# A nanobody against an archaeal ferredoxin

The target was a ferredoxin from a Candidatus Woesearchaeota archaeon: MTEHEHEAVQQPVQGQKPEHKEESAPVAGKRYKVIFERPGCIGAAACAAVAPQFWEIVSDGKADLTGAKRLQNNEIHELEIDEKDLAVMKDAAEACPVTVIHIEDKKTGKRII

The starting nanobody, numbered sequentially rather than by an antibody scheme: EVQLVESGGGLVQPGGSLRLSCVGSGRSLNNYDVGWYRQAPGQEPEFLARIFPLGATSYADSVKGRFTISRDLAKSTVYLQMDYLKPEDTAVYYCNAQTSNLEEEAWGQGTQVTVSS

A model of the two together, with the target as the first chain:
């Protein structure tokens, strides 16, 4: 549990957050999932500069995610990564000016970015 | 601030299907990641599916192939189609909206799904 006790106790007129208490069941495979929404890529190349082992700018001027499963006619790239690659992938995602690189923690479903 | 209301829950027999809806108001859903979670009594919340602003989807392994997330942005609505339902799918289902920079998050009140003979 990494709750920082910064939770704002709001008086919601809407629903409430489900209670989250303990670790989920163990995740099969690698812990994190990277999702790249390629149609939004503008070819800024920051991702490839930060993480050339994972990102390459290709002939249509957009990035490809190396090793990814390519879905929906190459519009979505998915890649599972381990903890050791999380920092560099997060740096690449943060460098992207259009926020089209997403990282999920598969264990909790929480977005890292 | 966006406000979310789920609907479509109910009682269904094993093997049946349900379609949940999550209607957003106050703001357009265009710039939100919208996801579905569920929680059964005495259990931790479980992530199910998410749809990103440009339409990419992500599914938990436990529901891939049975559940489908989709949206109709003109109606400010995100759907969860649930097929081949099992008693183990019994839970309160919640939708969640979160901005890409993680600065804003909203939850609906939940809708009960019960799968029983």

All structures and binding outcomes here were computed, not measured.

## CDR2 and the target's strands

With a swap of Y to N at position 59, in CDR2, predicted affinity held about level. Both side chains only grazed target K33, so little was at stake, although the pose shifted. The starting design remained the running best.

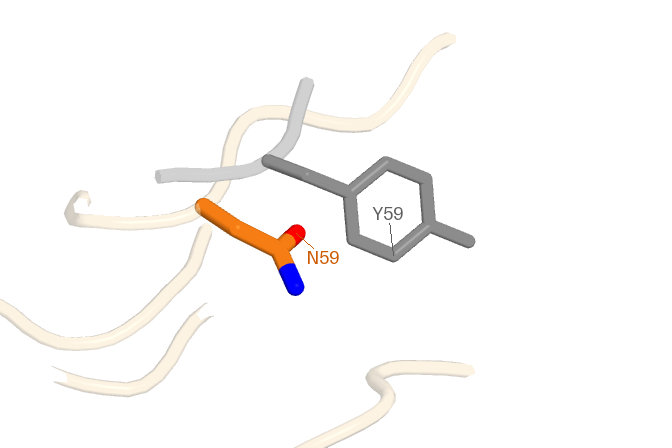
Y to N at position 59, with no target residue near enough to draw; close-ups show old side chains gray, new ones orange and target residues blue. Throughout, dashed lines are the polar contacts of just the one model drawn; the text goes by what most predictions agree on, which may be fewer bonds.

Another CDR2 swap, R to K at position 50, weakened predicted binding. Lysine kept the salt bridge to target E104 and the hydrogen bond to the target's G109 backbone, but no longer lay against its R111. Binder D33 and S100 also lost contacts with R111, despite gains elsewhere. Arginine's flat guanidinium group probably offered more than charge.

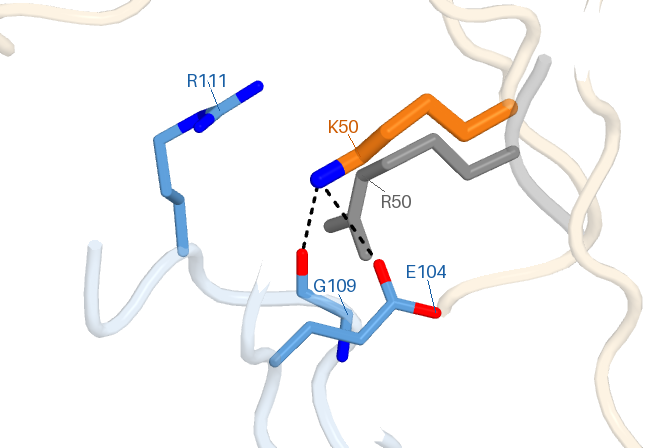
R to K at position 50, beside target E104, G109 and R111.

The variant with L to P at position 54, T to Q at 57, Y to F at 59 and L to K at 102 was a weaker predicted binder than the running best. It could not be placed reliably. Proline may have disturbed the backbone hydrogen bond from binder 54 to target E37, but no swap was isolated.

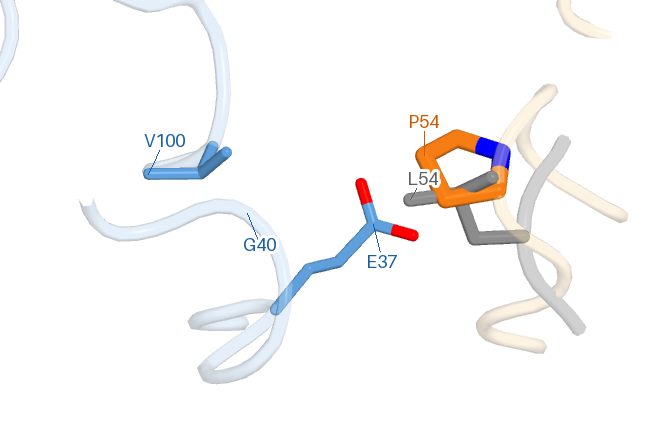
L to P at position 54, near target E37, G40 and V100.

## The surface around target H102 and R111

In the variant with F to Y at position 52 and S to Y at 100, the modelled interaction was strengthened. In CDR2, Y52 kept phenylalanine's contacts with target I35, H102 and E104, while adding a hydrogen bond to E104 and contact with R111. In CDR3, Y100 kept the backbone bond to target R111, lay against target T99, H102 and I113, and hydrogen-bonded to the backbone of A93 and I101. Either tyrosine could have been responsible, and both were carried forward.

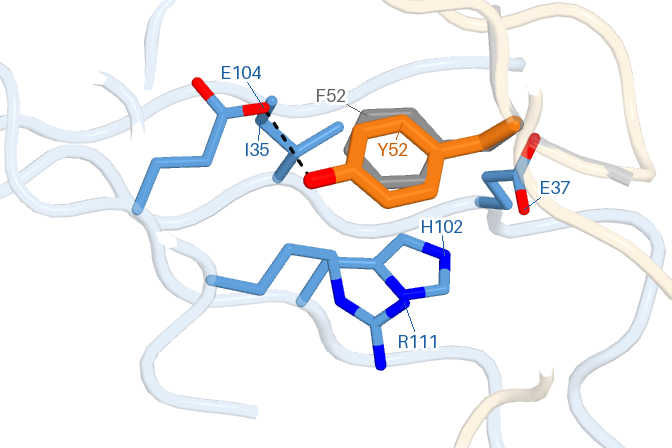
F to Y at position 52, among target I35, E37, H102, E104 and R111.

The predicted affinity conferred by A to M at position 56 and L to F at 102 trailed that of the running best. The larger side chains reached further, M56 to target I35 and F102 to target I112 and I113. However, binder Y52 lost its packing against I35 and E104, and binder L54 its bond to E37, suggesting that the bulk displaced better contacts.

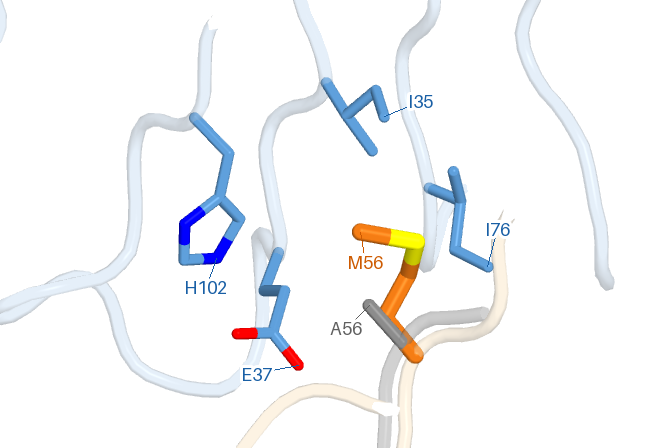
A to M at position 56, near target I35, E37, I76 and H102, with the old binder laid onto the new pose.

After Y to L at position 52, predicted affinity fell sharply. Leucine still touched target I35 and H102 and reached E37, but lost E104 and R111. It had neither a hydroxyl for the carboxylate nor a flat face for the arginine, which likely mattered.

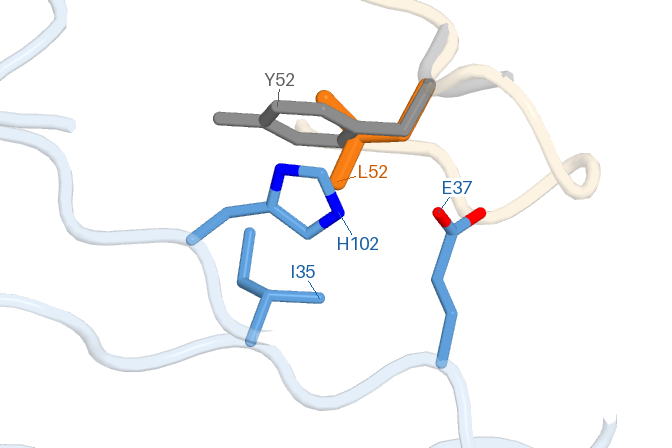
Y to L at position 52, near target I35, E37 and H102, with the old binder laid onto the new pose.

A CDR3 swap, L to G at position 102, left predicted binding about as it was. Glycine gave up nearly all contact with target R111, but binder Q98 settled against that arginine, perhaps compensating. The leucine stayed, though it seemed dispensable.

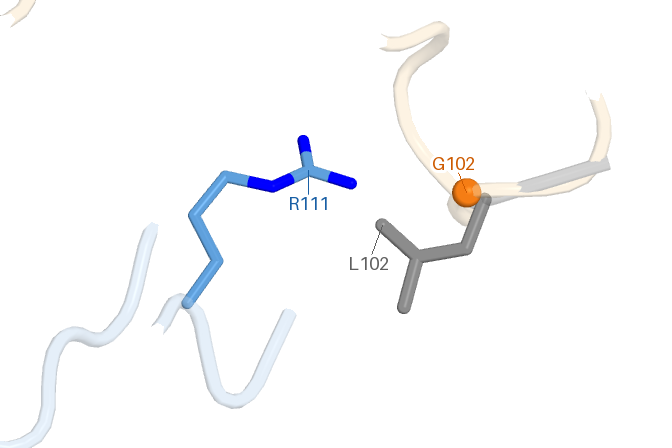
L to G at position 102, beside target R111, with the old binder laid onto the new pose.

The variant with R to V at position 50, Y to K at 52, A to S at 56 and Y to N at 100 was a far weaker predicted binder. No dependable pose emerged. It removed both tyrosines and the arginine that paired with target E104, so the loss could not be assigned to one swap.

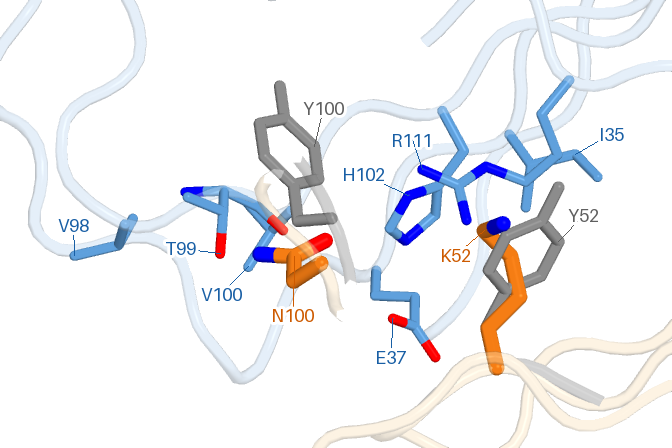
Y to N at position 100 and Y to K at 52, laid onto the earlier pose near target I35, T99, H102 and R111.

With R to P at position 50 and Y to R at 52, the modelled interaction was greatly weakened. The binding mode was again uncertain. An arginine at 52 apparently could not replace the original pair facing target E104, and proline may also have distorted the binder's strand.

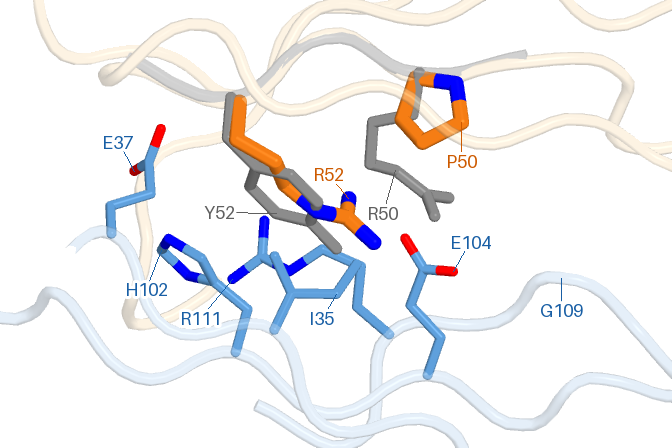
Y to R at position 52 and R to P at 50, laid onto the earlier pose near target H102, E104, G109 and R111.

The predicted affinity conferred by Y to Q at position 52 and P to R at 53 fell far below that of the running best. There was no trustworthy complex to inspect. P53 had only brushed target E37, making the lost ring the likelier cause, though the new arginine could have contributed.

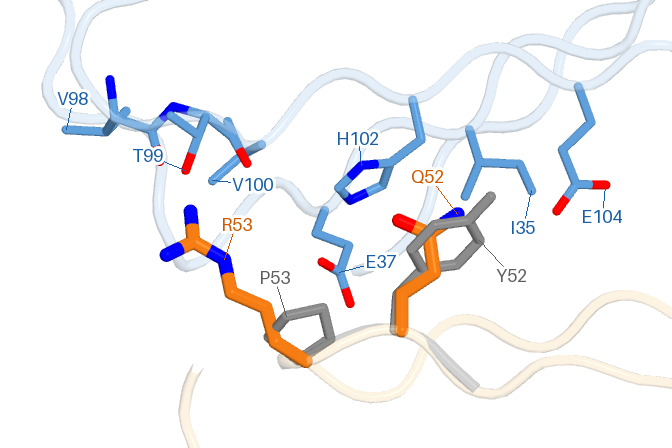
Y to Q at position 52 and P to R at 53, laid onto the earlier pose near target I35, E37, H102 and E104.

## CDR3 and its neighbours

As a result of A to W at position 56 and Q to Y at 98, predicted affinity decreased. W56 added contacts with target I35, L71 and Q72 and a hydrogen bond to E78, while Y98 rested on target R111. But the pose moved, and binder T99 and Y100 lost hydrogen bonds to R111 and to A93 and I101, respectively. Wider contact may have cost CDR3 its seating.

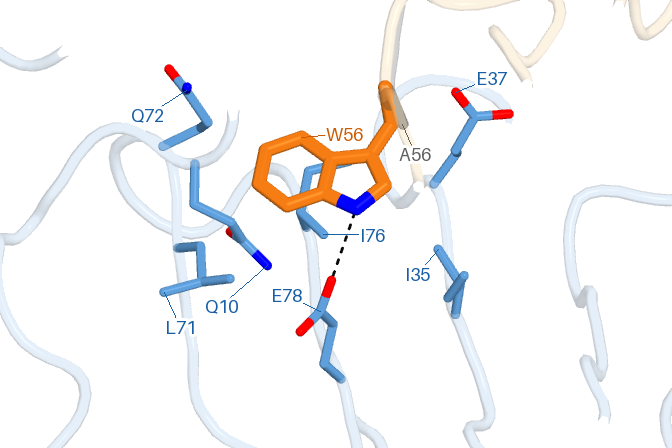
A to W at position 56, near target I35, E37, L71, Q72, I76 and E78, with the old binder laid onto the new pose.

Paired CDR3 swaps, T to G at position 99 and Y to W at 100, weakened predicted binding. Both positions lost their backbone bonds to target R111, and tryptophan retained only the contact with target T99. Glycine's flexibility or the larger ring could have unsettled the loop.

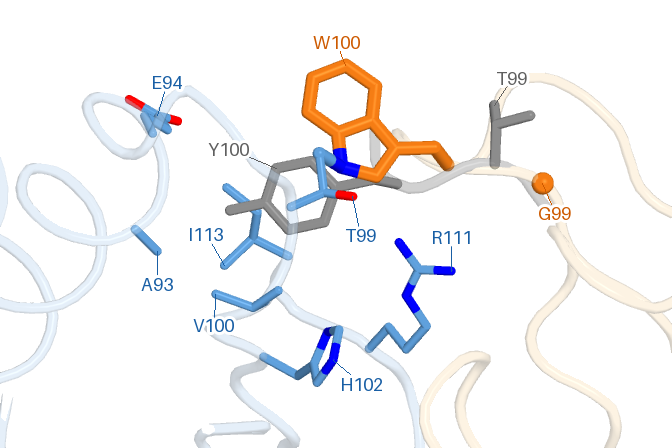
Y to W at position 100 and T to G at 99, near target A93, T99, H102, R111 and I113.

The variant with D to Y at position 33 and Y to L at 52 was about equal to the running best in predicted binding. In CDR1, Y33 gave up the salt bridge to target R111 but lay against it and hydrogen-bonded to target H102, which binder Y100 released. Since the leucine alone had been so costly, Y33 evidently compensated, perhaps by supplying a nearby ring. Neither swap was kept.

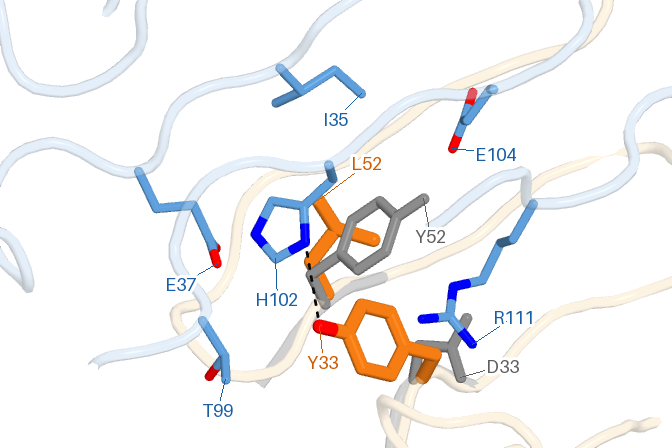
Y to L at position 52 and D to Y at 33, near target I35, H102, E104 and R111, with the old binder laid onto the new pose.

In the variant with D to Y at position 33 and Y to M at 100, the modelled interaction was weakened. Y33 touched target H102 and R111, this time without a hydrogen bond. M100 kept target T99 and the backbone bond to R111 but lost the tyrosine's other contacts. A ring at 33 was therefore no general remedy.

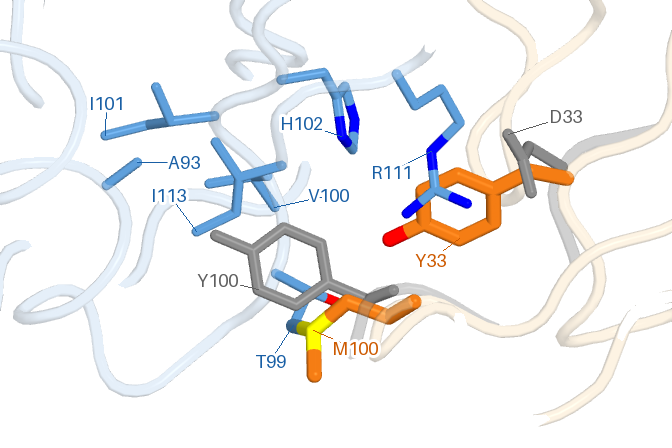
Y to M at position 100 and D to Y at 33, near target A93, T99, I101, H102, R111 and I113.

## Across the three loops

The predicted affinity conferred by D to H at position 33, S to T at 58, L to P at 102 and E to D at 104 far exceeded that of the running best. H33 replaced the salt bridge to target R111 with a hydrogen bond and also touched target H102. In CDR2, T58 kept serine's bond to target E104 and added packing against it and I35, as suits an extra methyl. P102 reached target I113 as well as R111, and may have stiffened CDR3. Binder position 104 made no steady contact before or after. No swap could be credited alone, and all four were carried forward.

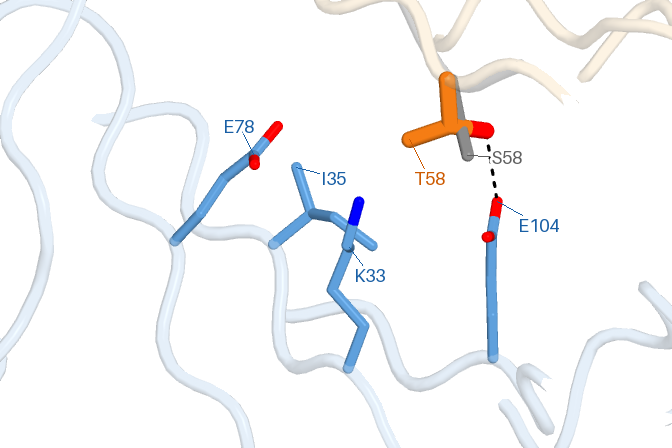
S to T at position 58, near target K33, I35, E78 and E104, with the old binder laid onto the new pose.

Following L to S at position 54 and P to L at 102, predicted affinity dropped steeply. The variant found no convincing pose. Losing leucine's packing against target E37, proline's restraint on CDR3, or both could have been responsible.

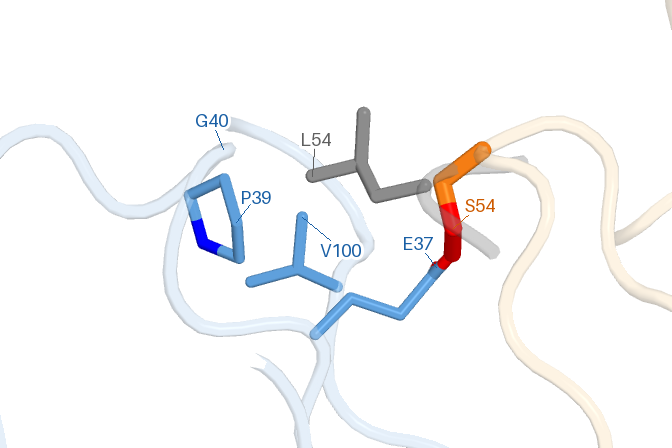
L to S at position 54, near target E37, P39, G40 and V100.

A CDR3 swap, E to Y at position 105, greatly weakened predicted binding. Neither residue touched the target steadily, so direct contacts did not explain it. The pose shifted, binder Y100 lost its bonds to target A93 and R111, and binder K64 approached the like-charged target K33, suggesting an indirect effect.

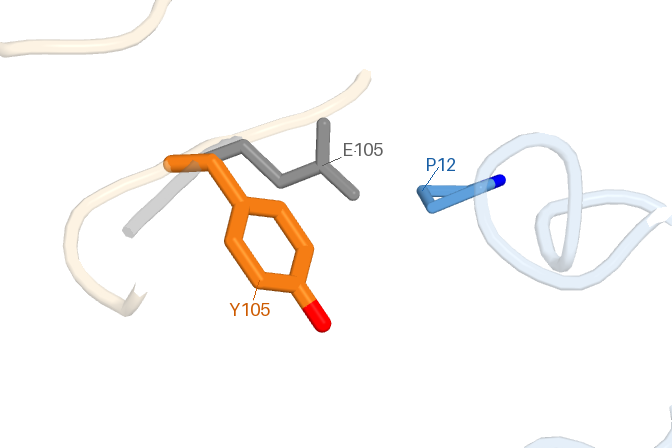
E to Y at position 105, near target P12, with the old binder laid onto the new pose.

## The CDR2 turn at target E37

The variant with P to T at position 53 was a stronger predicted binder than the running best, and the swap was kept. Threonine, like proline, only skimmed target E37. Binder Y52 gained contact with target R111, while binder H33 and Y100 each lost some contacts. The turn may have relaxed, but the contacts did not clearly account for the gain.

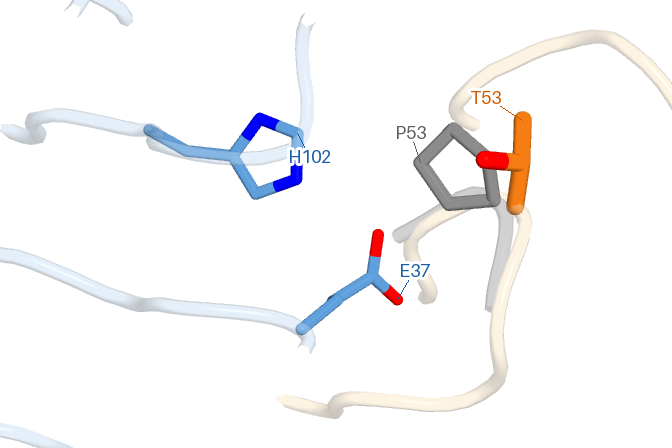
P to T at position 53, near target E37 and H102.

With A to N at position 56, the modelled interaction was greatly weakened. Asparagine kept alanine's contacts with target E37 and I76, but binder L54 and G55 lost their backbone bonds to E37, and T58 slipped off target I35. The larger side chain probably disturbed the turn cradling that glutamate.

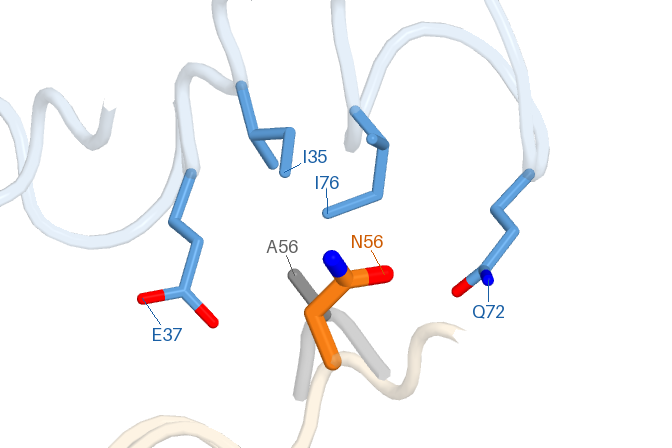
A to N at position 56, near target I35, E37, Q72 and I76.

## What the target wants

The best design overall carried H33, Y52, T53, T58, Y100, P102 and D104, and was predicted to bind far better than the start, with a confidently modelled interface.

Its sequence: EVQLVESGGGLVQPGGSLRLSCVGSGRSLNNYHVGWYRQAPGQEPEFLARIYTLGATTYADSVKGRFTISRDLAKSTVYLQMDYLKPEDTAVYYCNAQTYNPEDEAWGQGTQVTVSS

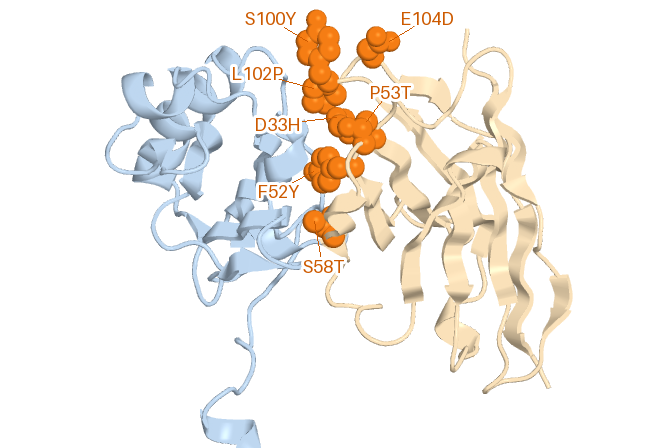
The final complex, with the target pale blue, the binder pale orange and side chains changed from the start as orange spheres.

The predictions favored a binder that engaged target E37, E104 and R111 together. For E37, they favored the backbone of binder L54, G55 and A56, with a small side chain at 56 and threonine over proline at 53. For E104, they favored arginine at 50, tyrosine at 52 and a small hydroxyl-bearing residue at 58, with the latter two also covering target I35. For R111, they favored backbone bonds from binder T99 and Y100, flanked by H33 and P102, although those two were adopted only as part of a group.

The predictions argued against enlarging position 56, replacing R50 even with lysine, or removing the ring at 52 without compensation nearby. Every variant that replaced L54 or Y100 also fared worse, though always alongside other swaps, and even E105, without steady contact, did not tolerate tyrosine. Added contacts tended not to help when the existing backbone hydrogen bonds to E37 or R111 were lost.